The starting design was a 91-residue helical minibinder, modelled against a bacterial HIT domain-containing protein. All structures and binding effects described here were computed, and none was measured.

Target sequence: MSAGEIPVEFVFESSNLFAIKDIAPQAPTHILIIPKAHHENAAELSVNAPGVLSEMHGAAAKIAVDLNLDGYRSVFNTGASAGQSVFHAHLHILSGRPFAWPPG

Starting design: SVAYKARKLIEKLVKKLKKGEKITKKDLEELMELMKEASKKKPGKASAGAVAFVRALKQGDLKDAKMAAKDLFNILKEVKEIEKEEAKANQ

Predicted structure:
């Protein structure tokens, strides 16, 4: 087990972030990008740690290049009414199948 | 029940952290397996929470462990309702 003996598949790690494959993926590629420091959601990140928020989107772009993704959908759920169940900010990266409109 | 077992293990691990007892690799593997099984019933909700909890345990951060545990308990409540409905459907 790399990445501090956490039994999940890690994709990326930096000083502020890590990325893992979702344990119950909803697309052929489903990656979570997660700040190491606790922030409740992306709205809090944008106010309290905008550099980390920017780094999260940069990590998504790097992962997309490294995995040769043909395009991806980036999702933050902000608030319980938008489907947030875990109040530690995380960015979903979904790829590898068609994604429809509306997005939910 | 997967939800019951996961909840009990999370409670145990928070207590171990409070007492300064070692969180073992076996503890963490069991937790992640239960959370993987729970996620099959309610997809898209548990991975970040489970990892946040494990990181907090490894860092000895009781405050963050409790916050992550609360999120996981709410998810597991939903899983428990799904398990309950599955049991009724099998009767």
């Amino acid at each position: 087990m790399s990445a501090g003996e956490i039994p999940v598949e890690f994709v990326f790690e930096s000083s502020n972030l890590f990325a893992i494959k979702d344990i119950a993926p909803q697309a052929p590629t489903h990656i979570l990008i997660i700040p190491k420091a606790h922030h409740e959601n992306a709205a809090e990140l944008s106010v309290n740690a905008p550099g980390v928020l920017s780094e999260m989107h940069g990590a998504a772009a790097k992962i997309a290049v490294d995995l040769n993704l043909d395009g991806y959908r980036s999702v933050f759920n902000t608030g319980a009414s938008a489907g947030q169940s875990v109040f530690h900010a995380h960015l979903h990266i979904l790829s590898g199948r068609p994604f429809a409109w509306p997005p939910g | 029940s997967v939800a019951y077992k996961a909840r009990k293990l999370i409670e145990k691990l928070v207590k171990k952290l409070k007492k300064g007892e070692k969180i073992t690799k076996k503890d963490l593997e069991e937790l992640m397996e239960l959370m993987k099984e729970a996620s099959k019933k309610k997809p898209g909700k548990a991975s970040a929470g489970a990892v946040a909890f494990v990181r907090a345990l490894k860092q000895g951060d009781l405050k963050d462990a409790k916050m992550a545990a609360k999120d996981l308990f709410n998810i597991l409540k939903e899983v428990k309702e799904i398990e309950k409905e599955e049991a009724k459907a099998n009767q």

The binder's third helix lay at the center of the interface. Its V51, V54 and R55 covered a largely hydrophobic patch formed by target I6, V8, F18 and I20, while A48 sat against target H90 and S47 hydrogen-bonded to target D22 and I23. On one side, the second helix touched target P7 and I23. On the other, the fourth helix met target H38 and the loop from S85 to F87.

## Mutant 1: position 48

The first swap was A to S at position 48, where the third helix held a methyl group against target H90. Predicted binding was sharply reduced. The mutant could not be placed reliably on the target, so there were no new contacts to inspect. One possibility is that a hydroxyl is costly to bury in this snug, partly hydrophobic spot.

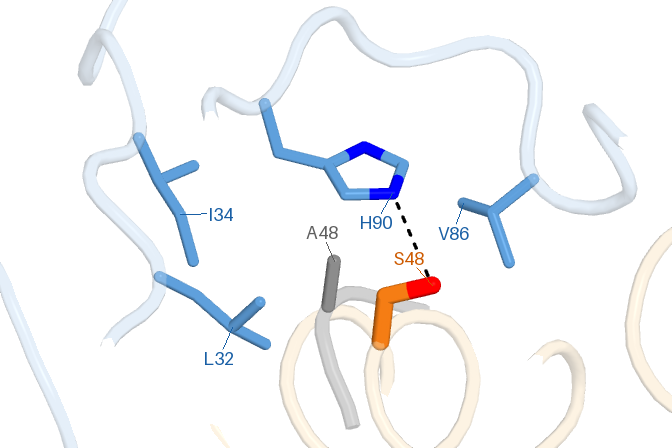
A to S at position 48, with the old side chain in gray, the new one in orange, and target L32, I34, V86 and H90 in blue. These views use one predicted model apiece and draw its polar contacts as dashes; the discussion ignores those that don't recur across predictions.

## Mutant 2: position 71

Again from the starting design, this mutant changed D to P at position 71 in the fourth helix. The aspartate had rested against target V86 and F87 and hydrogen-bonded to the F87 backbone. The swap was computed to be highly unfavorable, and no dependable model of the complex emerged. Proline cannot supply that hydrogen bond and may also have distorted the helix.

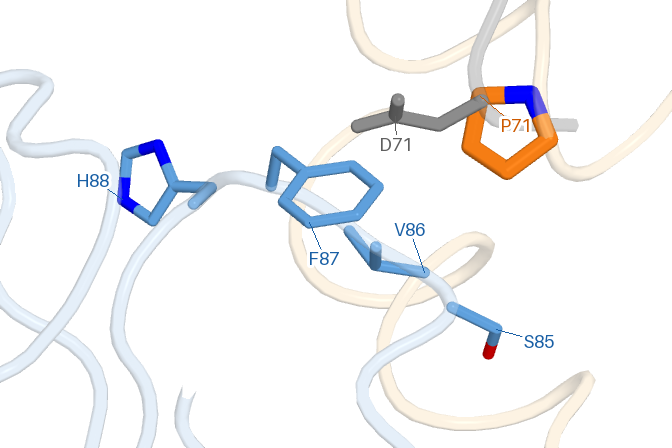
D to P at position 71, beside target S85, V86, F87 and H88.

## Mutant 3: positions 45 and 68

Two swaps came together: K to N at position 45 and A to M at position 68. In the third helix, K45 had hydrogen-bonded to target S85, while A68 in the fourth had no consistent partner. Predicted binding improved, and the pair was carried forward as the running best.

N45 hydrogen-bonded to target S85 and H90 and to the backbone of G83 and S85, and it also touched V86. M68 reached target H88, and binder P43 met target Q26. Either swap could have helped, and this mutant alone could not separate them.

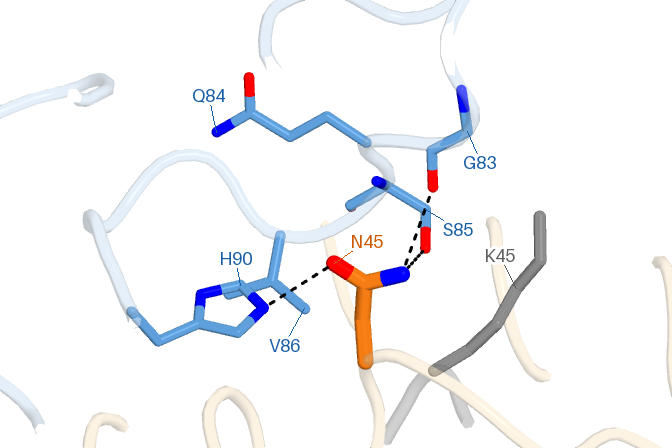
K to N at position 45, with target G83, Q84, S85, V86 and H90.

## Mutant 4: position 64

Next came D to L at position 64, a fourth-helix site with no lasting target contact. This was predicted to strengthen binding, so L64 joined the running best. The leucine lay against target H38, probably offering the histidine ring a nonpolar surface that the strongly hydrated aspartate could not.

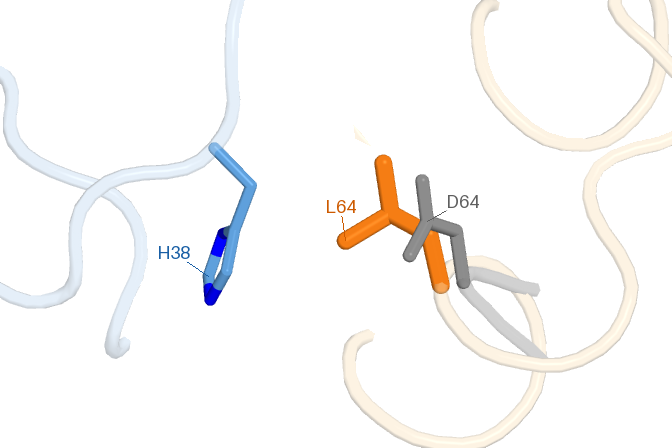
D to L at position 64, next to target H38.

## Mutant 5: position 71

Swapping D to H at position 71 replaced the aspartate that contacted target V86 and F87. Predicted binding fell far below that of the running best. Histidine still touched both residues, but the hydrogen bond to the F87 backbone disappeared, as did the contact between binder I75 and target S85. A compact carboxylate is well suited to accepting a bond from a backbone NH, and the ring apparently could not stand in for it.

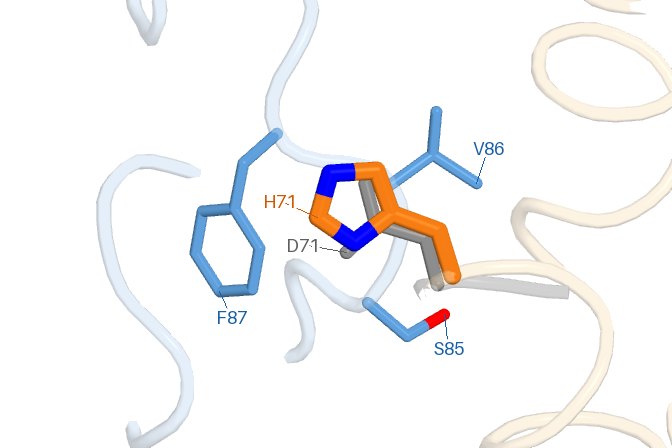
D to H at position 71, with target S85, V86 and F87.

## Mutant 6: position 71

The same aspartate, with its bond to the target F87 backbone, gave way to a flexible side chain in D to M at position 71. This was predicted to weaken binding greatly. Methionine touched F87 without the hydrogen bond, while binder L28 gained contact with target P7 and binder I75 with target V86. Extra nonpolar contact seemed a poor trade for the polar anchor.

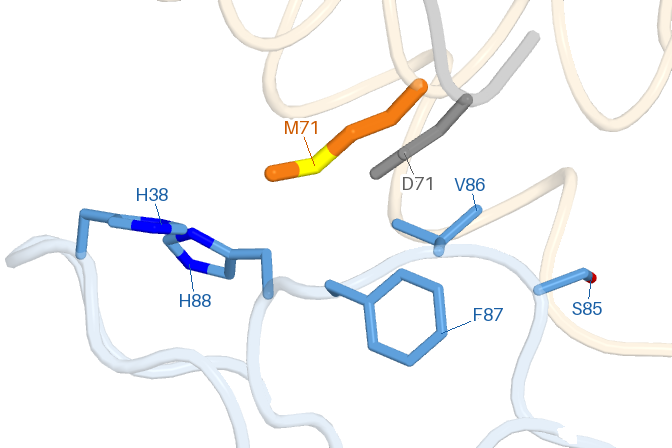
D to M at position 71, among target H38, S85, V86, F87 and H88.

## Mutant 7: position 45

Changing N to G at position 45 removed the side chain from a residue that hydrogen-bonded to target G83, S85 and H90. Predicted binding was essentially unchanged, and the running best kept N45. Glycine only grazed target S85, V86 and H90. The contacts do not explain why this cost so little, though hydrogen bonds often gain little over the bonds to water that they replace.

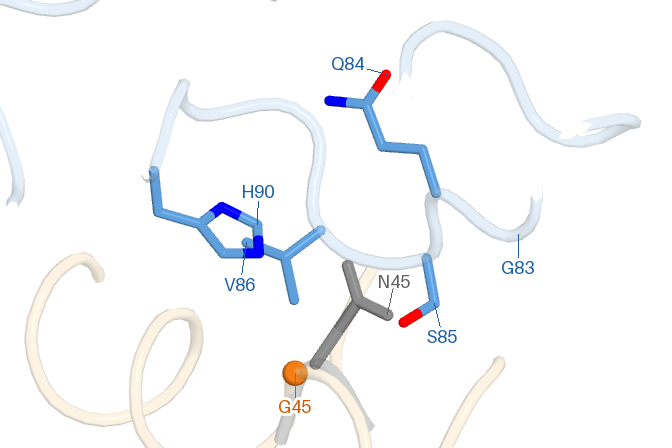
N to G at position 45, near target G83, Q84, S85, V86 and H90.

## Mutant 8: position 67

In the fourth helix, M to T at position 67 shortened a side chain that leaned on target H38. The swap was computed to be about neutral and was not kept. Threonine had no regular contact with the target. The methionine may have been dispensable because binder L64 also covered H38.

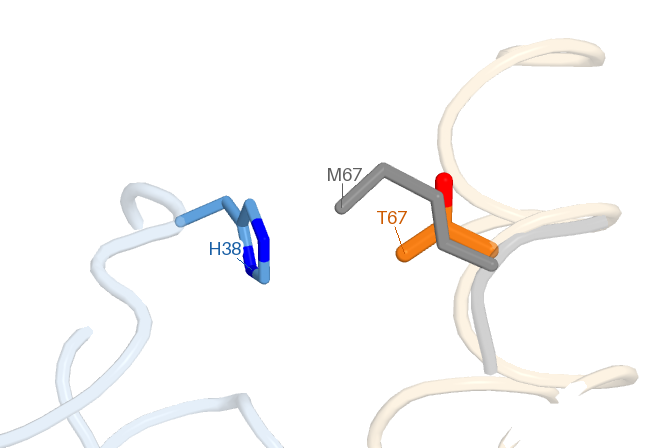
M to T at position 67, beside target H38.

## Mutant 9: position 55

This mutant carried R to M at position 55, where the third-helix arginine lay against target F18. Predicted binding stayed about level, and R55 remained. Methionine touched target F18 and K36. Binder L28 picked up target P7, while binder P43, V51 and I75 lost target Q26, V8 and S85, respectively. The arginine's hydrocarbon stem may have mattered more than its charge.

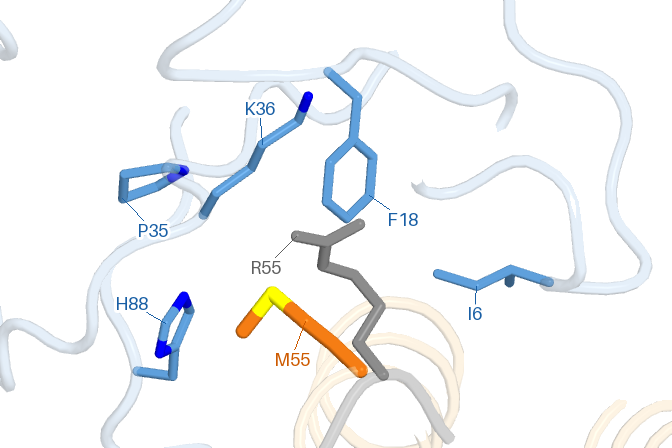
R to M at position 55, with target I6, F18, P35, K36 and H88.

## Mutant 10: positions 51 and 54

The third helix received both V to I at position 51 and V to Y at position 54. V51 had nestled among target V8, F18 and I20, and V54 had touched target I6. Together the swaps reduced predicted binding.

I51 kept F18 and I20 but lost V8, while Y54 contacted target E5 and I6 and hydrogen-bonded to their backbone. The larger side chains may have fitted the patch less well, but neither can be blamed individually.

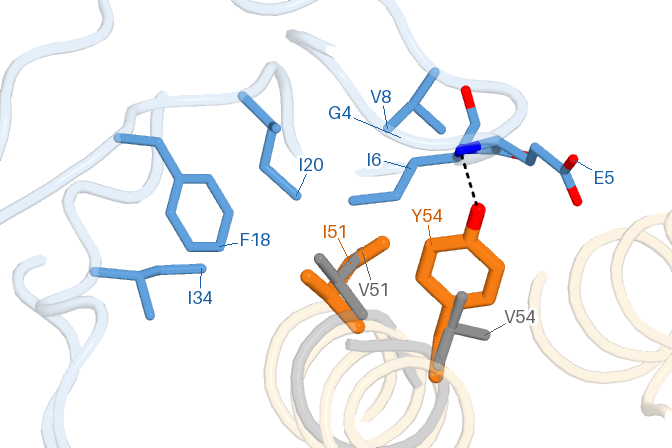
V to I at position 51 and V to Y at position 54, with target residues including E5, I6, V8, F18 and I20.

## Mutant 11: position 68

Swapping M to A at position 68 restored the starting residue where methionine had met target H88. The change was computed to be unfavorable. Alanine no longer reached H88, and binder I75 lost target S85, although binder M32 and R55 gained target V8 and M1, respectively. This isolated one of the swaps in mutant 3 and suggested that M68 contributed in its own right, probably by being long enough to cover the histidine.

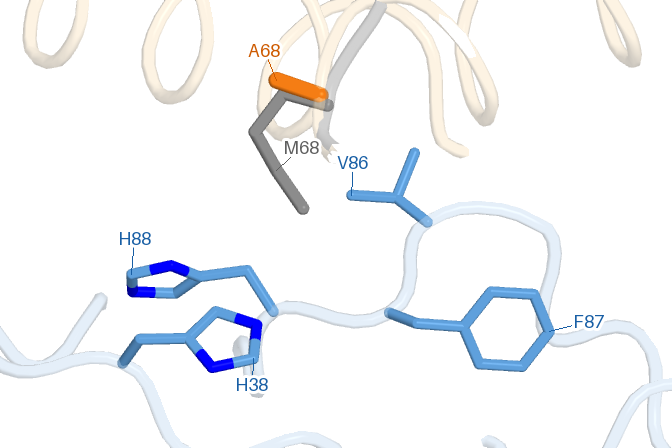
M to A at position 68, near target H38, V86, F87 and H88.

## Mutant 12: position 32

In the second helix, M to V at position 32 replaced a side chain resting on target P7. Predicted binding was effectively unchanged, so M32 stayed. Valine touched both P7 and V8 of the target, which suggests that a shorter nonpolar residue could do the same job.

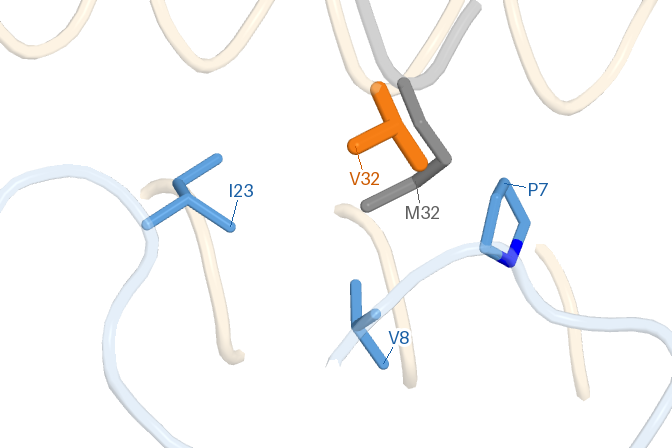
M to V at position 32, with target P7, V8 and I23.

## Mutant 13: position 32

The methionine against target P7 was exchanged again, this time M to L at position 32. The computed effect was negligible, and the running best stood. Leucine preserved the P7 contact. With three side chains performing alike, this part of the target seemed undemanding about hydrophobic shape.

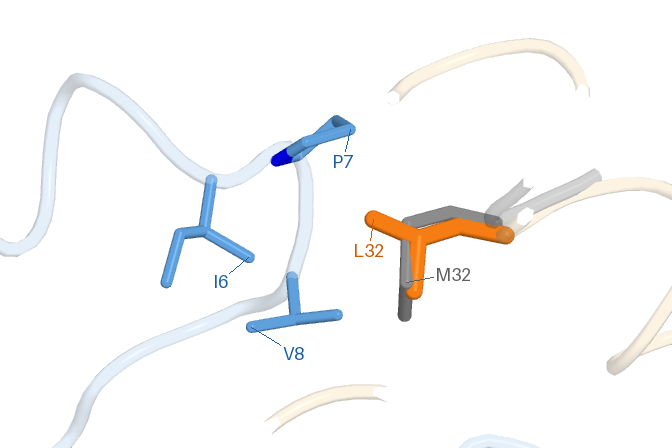
M to L at position 32, beside target I6, P7 and V8.

## Mutant 14: position 49

The swap G to P at position 49 altered a third-helix residue that only brushed target V86. It was predicted to weaken binding severely.

Proline made fuller contact with V86, binder A48 reached target I34, and binder R55 met target I6 while nearing the positive charge of target K36. However, N45 lost its hydrogen bond to target H90, and P43 and I75 lost target Q26 and S85. Proline lacks a backbone NH and restricts the chain, so it probably strained this central helix.

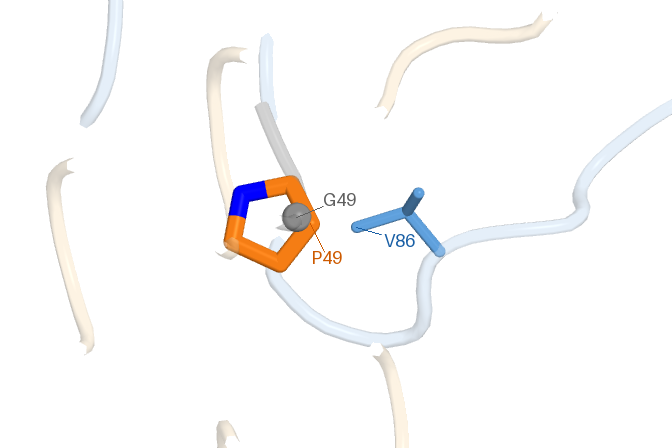
G to P at position 49, next to target V86.

## Mutant 15: positions 36 and 71

This mutant combined K to L at position 36 with D to Y at position 71. The binder's K36, in the second helix, had touched target I23, and D71 had engaged target V86 and F87. Predicted binding was greatly reduced, and the bound arrangement was too uncertain to interpret. Losing D71 is a plausible cause given the other swaps there, but position 36 was never changed alone.

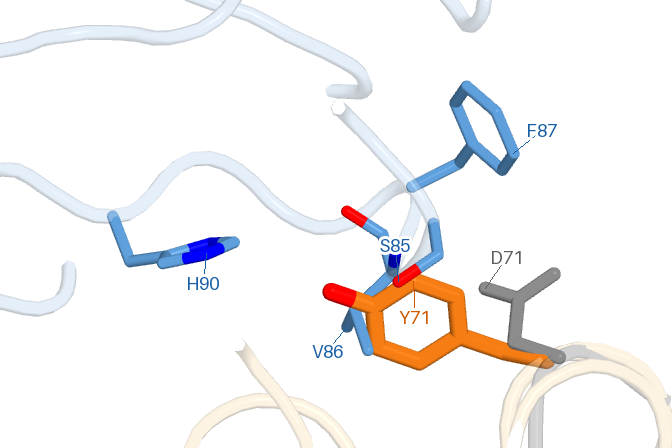
D to Y at position 71, with the mutant laid onto the earlier design's pose beside target S85, V86, F87 and H90.

## Mutant 16: position 52

In the third helix, A to V at position 52 enlarged a residue that made only glancing contact with target H88. Predicted binding improved greatly, and this mutant became the running best.

Valine settled against H88, the same histidine that binder M68 contacted. Binder R55 also gained target I6, though it came close to the similarly charged target K36. The added methyl groups likely filled a gap that alanine had left open.

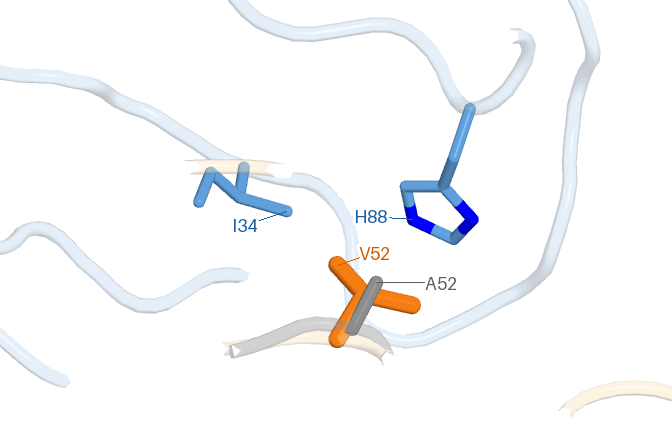
A to V at position 52, with target I34 and H88.

## Mutant 17: position 48

With V52 in place, A to L at position 48 enlarged the side chain facing target H90. The swap was computed to be unfavorable. Leucine reached target L32, I34 and V86 as well as H90, but the hydrogen bonds from N45 to target G83 and from S47 to target D22 were lost, along with the contact between P43 and target Q26. Its bulk probably displaced its neighbors. Taken with the serine result, this pointed to a site suited to a small, nonpolar residue.

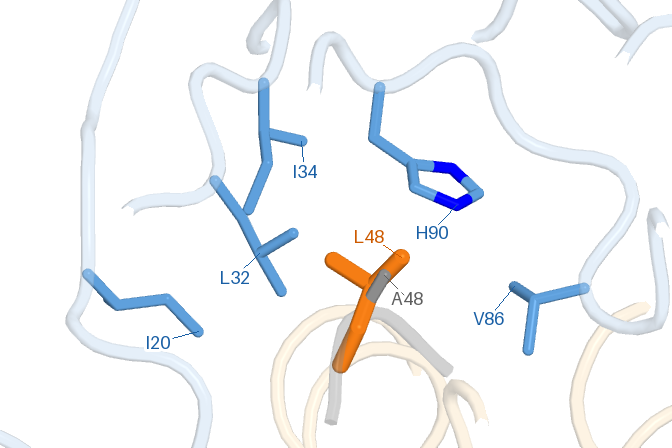
A to L at position 48, among target I20, L32, I34, V86 and H90.

## Mutant 18: position 52

Changing V to E at position 52 put a charge where valine had rested on target H88. Predicted binding was reduced. Glutamate contacted target F18, I34 and H88, binder S39 touched target I23, and binder R55 no longer sat close to the charge of target K36. The cost of stripping water from a carboxylate in these hydrophobic surroundings likely outweighed any benefit.

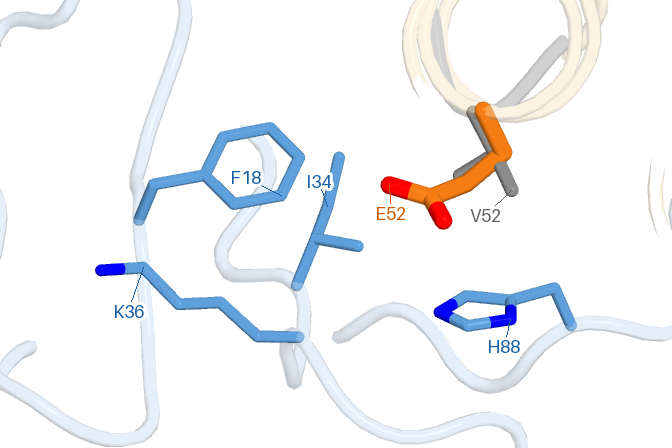
V to E at position 52, with target F18, I34, K36 and H88.

## Mutant 19: position 47

The swap S to Y at position 47 replaced the third-helix serine that hydrogen-bonded to target D22 and the I23 backbone. It was predicted to weaken binding. Tyrosine lay against target I20 and I23, and binder P43 gained target A24, but the serine's hydrogen bonds were gone. Tyrosine's hydroxyl presumably sat too far from the helix to replace them.

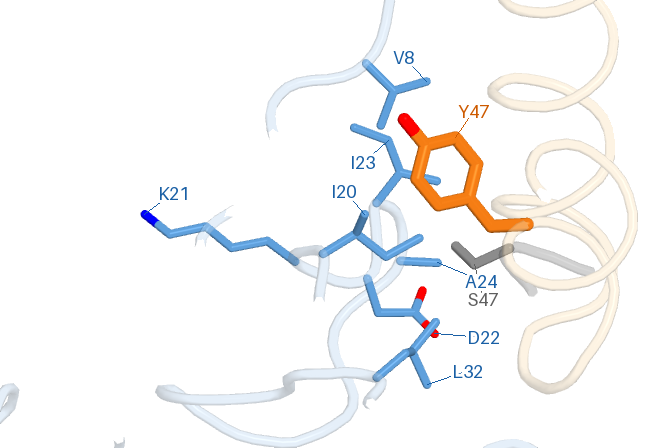
S to Y at position 47, with target residues including I20, D22, I23 and A24.

## The overall best

Mutant 16 was the best design, with predicted binding far better than that of the start. It carried K to N at position 45, A to V at position 52, D to L at position 64 and A to M at position 68, and its interface was modelled with confidence.

Final design: SVAYKARKLIEKLVKKLKKGEKITKKDLEELMELMKEASKKKPGNASAGAVVFVRALKQGDLKLAKMMAKDLFNILKEVKEIEKEEAKANQ

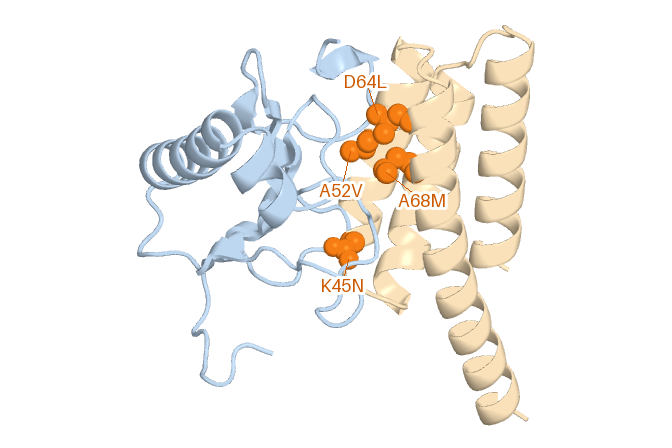
The whole final complex, with the target in pale blue, the binder in pale orange and the side chains that differ from the start as orange spheres.

## What this target wants

The predictions favor a binder that combines short polar anchors with closely fitted nonpolar side chains. The clearest anchor was D71, bonded to the target F87 backbone, since every mutant without it fared far worse. S47, facing target D22 and I23, appeared to be another. Among the nonpolar positions, the predictions favor alanine at 48 against target H90, valine at 52 and methionine at 68 against target H88, and leucine at 64 against target H38. Valines at 51 and 54 suited the hydrophobic patch better than the one larger pair tried. Positions 32, 55 and 67 tolerated the alternatives tested, and position 45 accepted glycine in place of asparagine.

The predictions argue against proline within the contacting helices, a polar or bulky residue at 48, a negative charge at 52, and trading an anchoring hydrogen bond for a larger side chain. Touching more of the target was not enough: added bulk was favored where it was nonpolar and had room to sit without disturbing the anchors.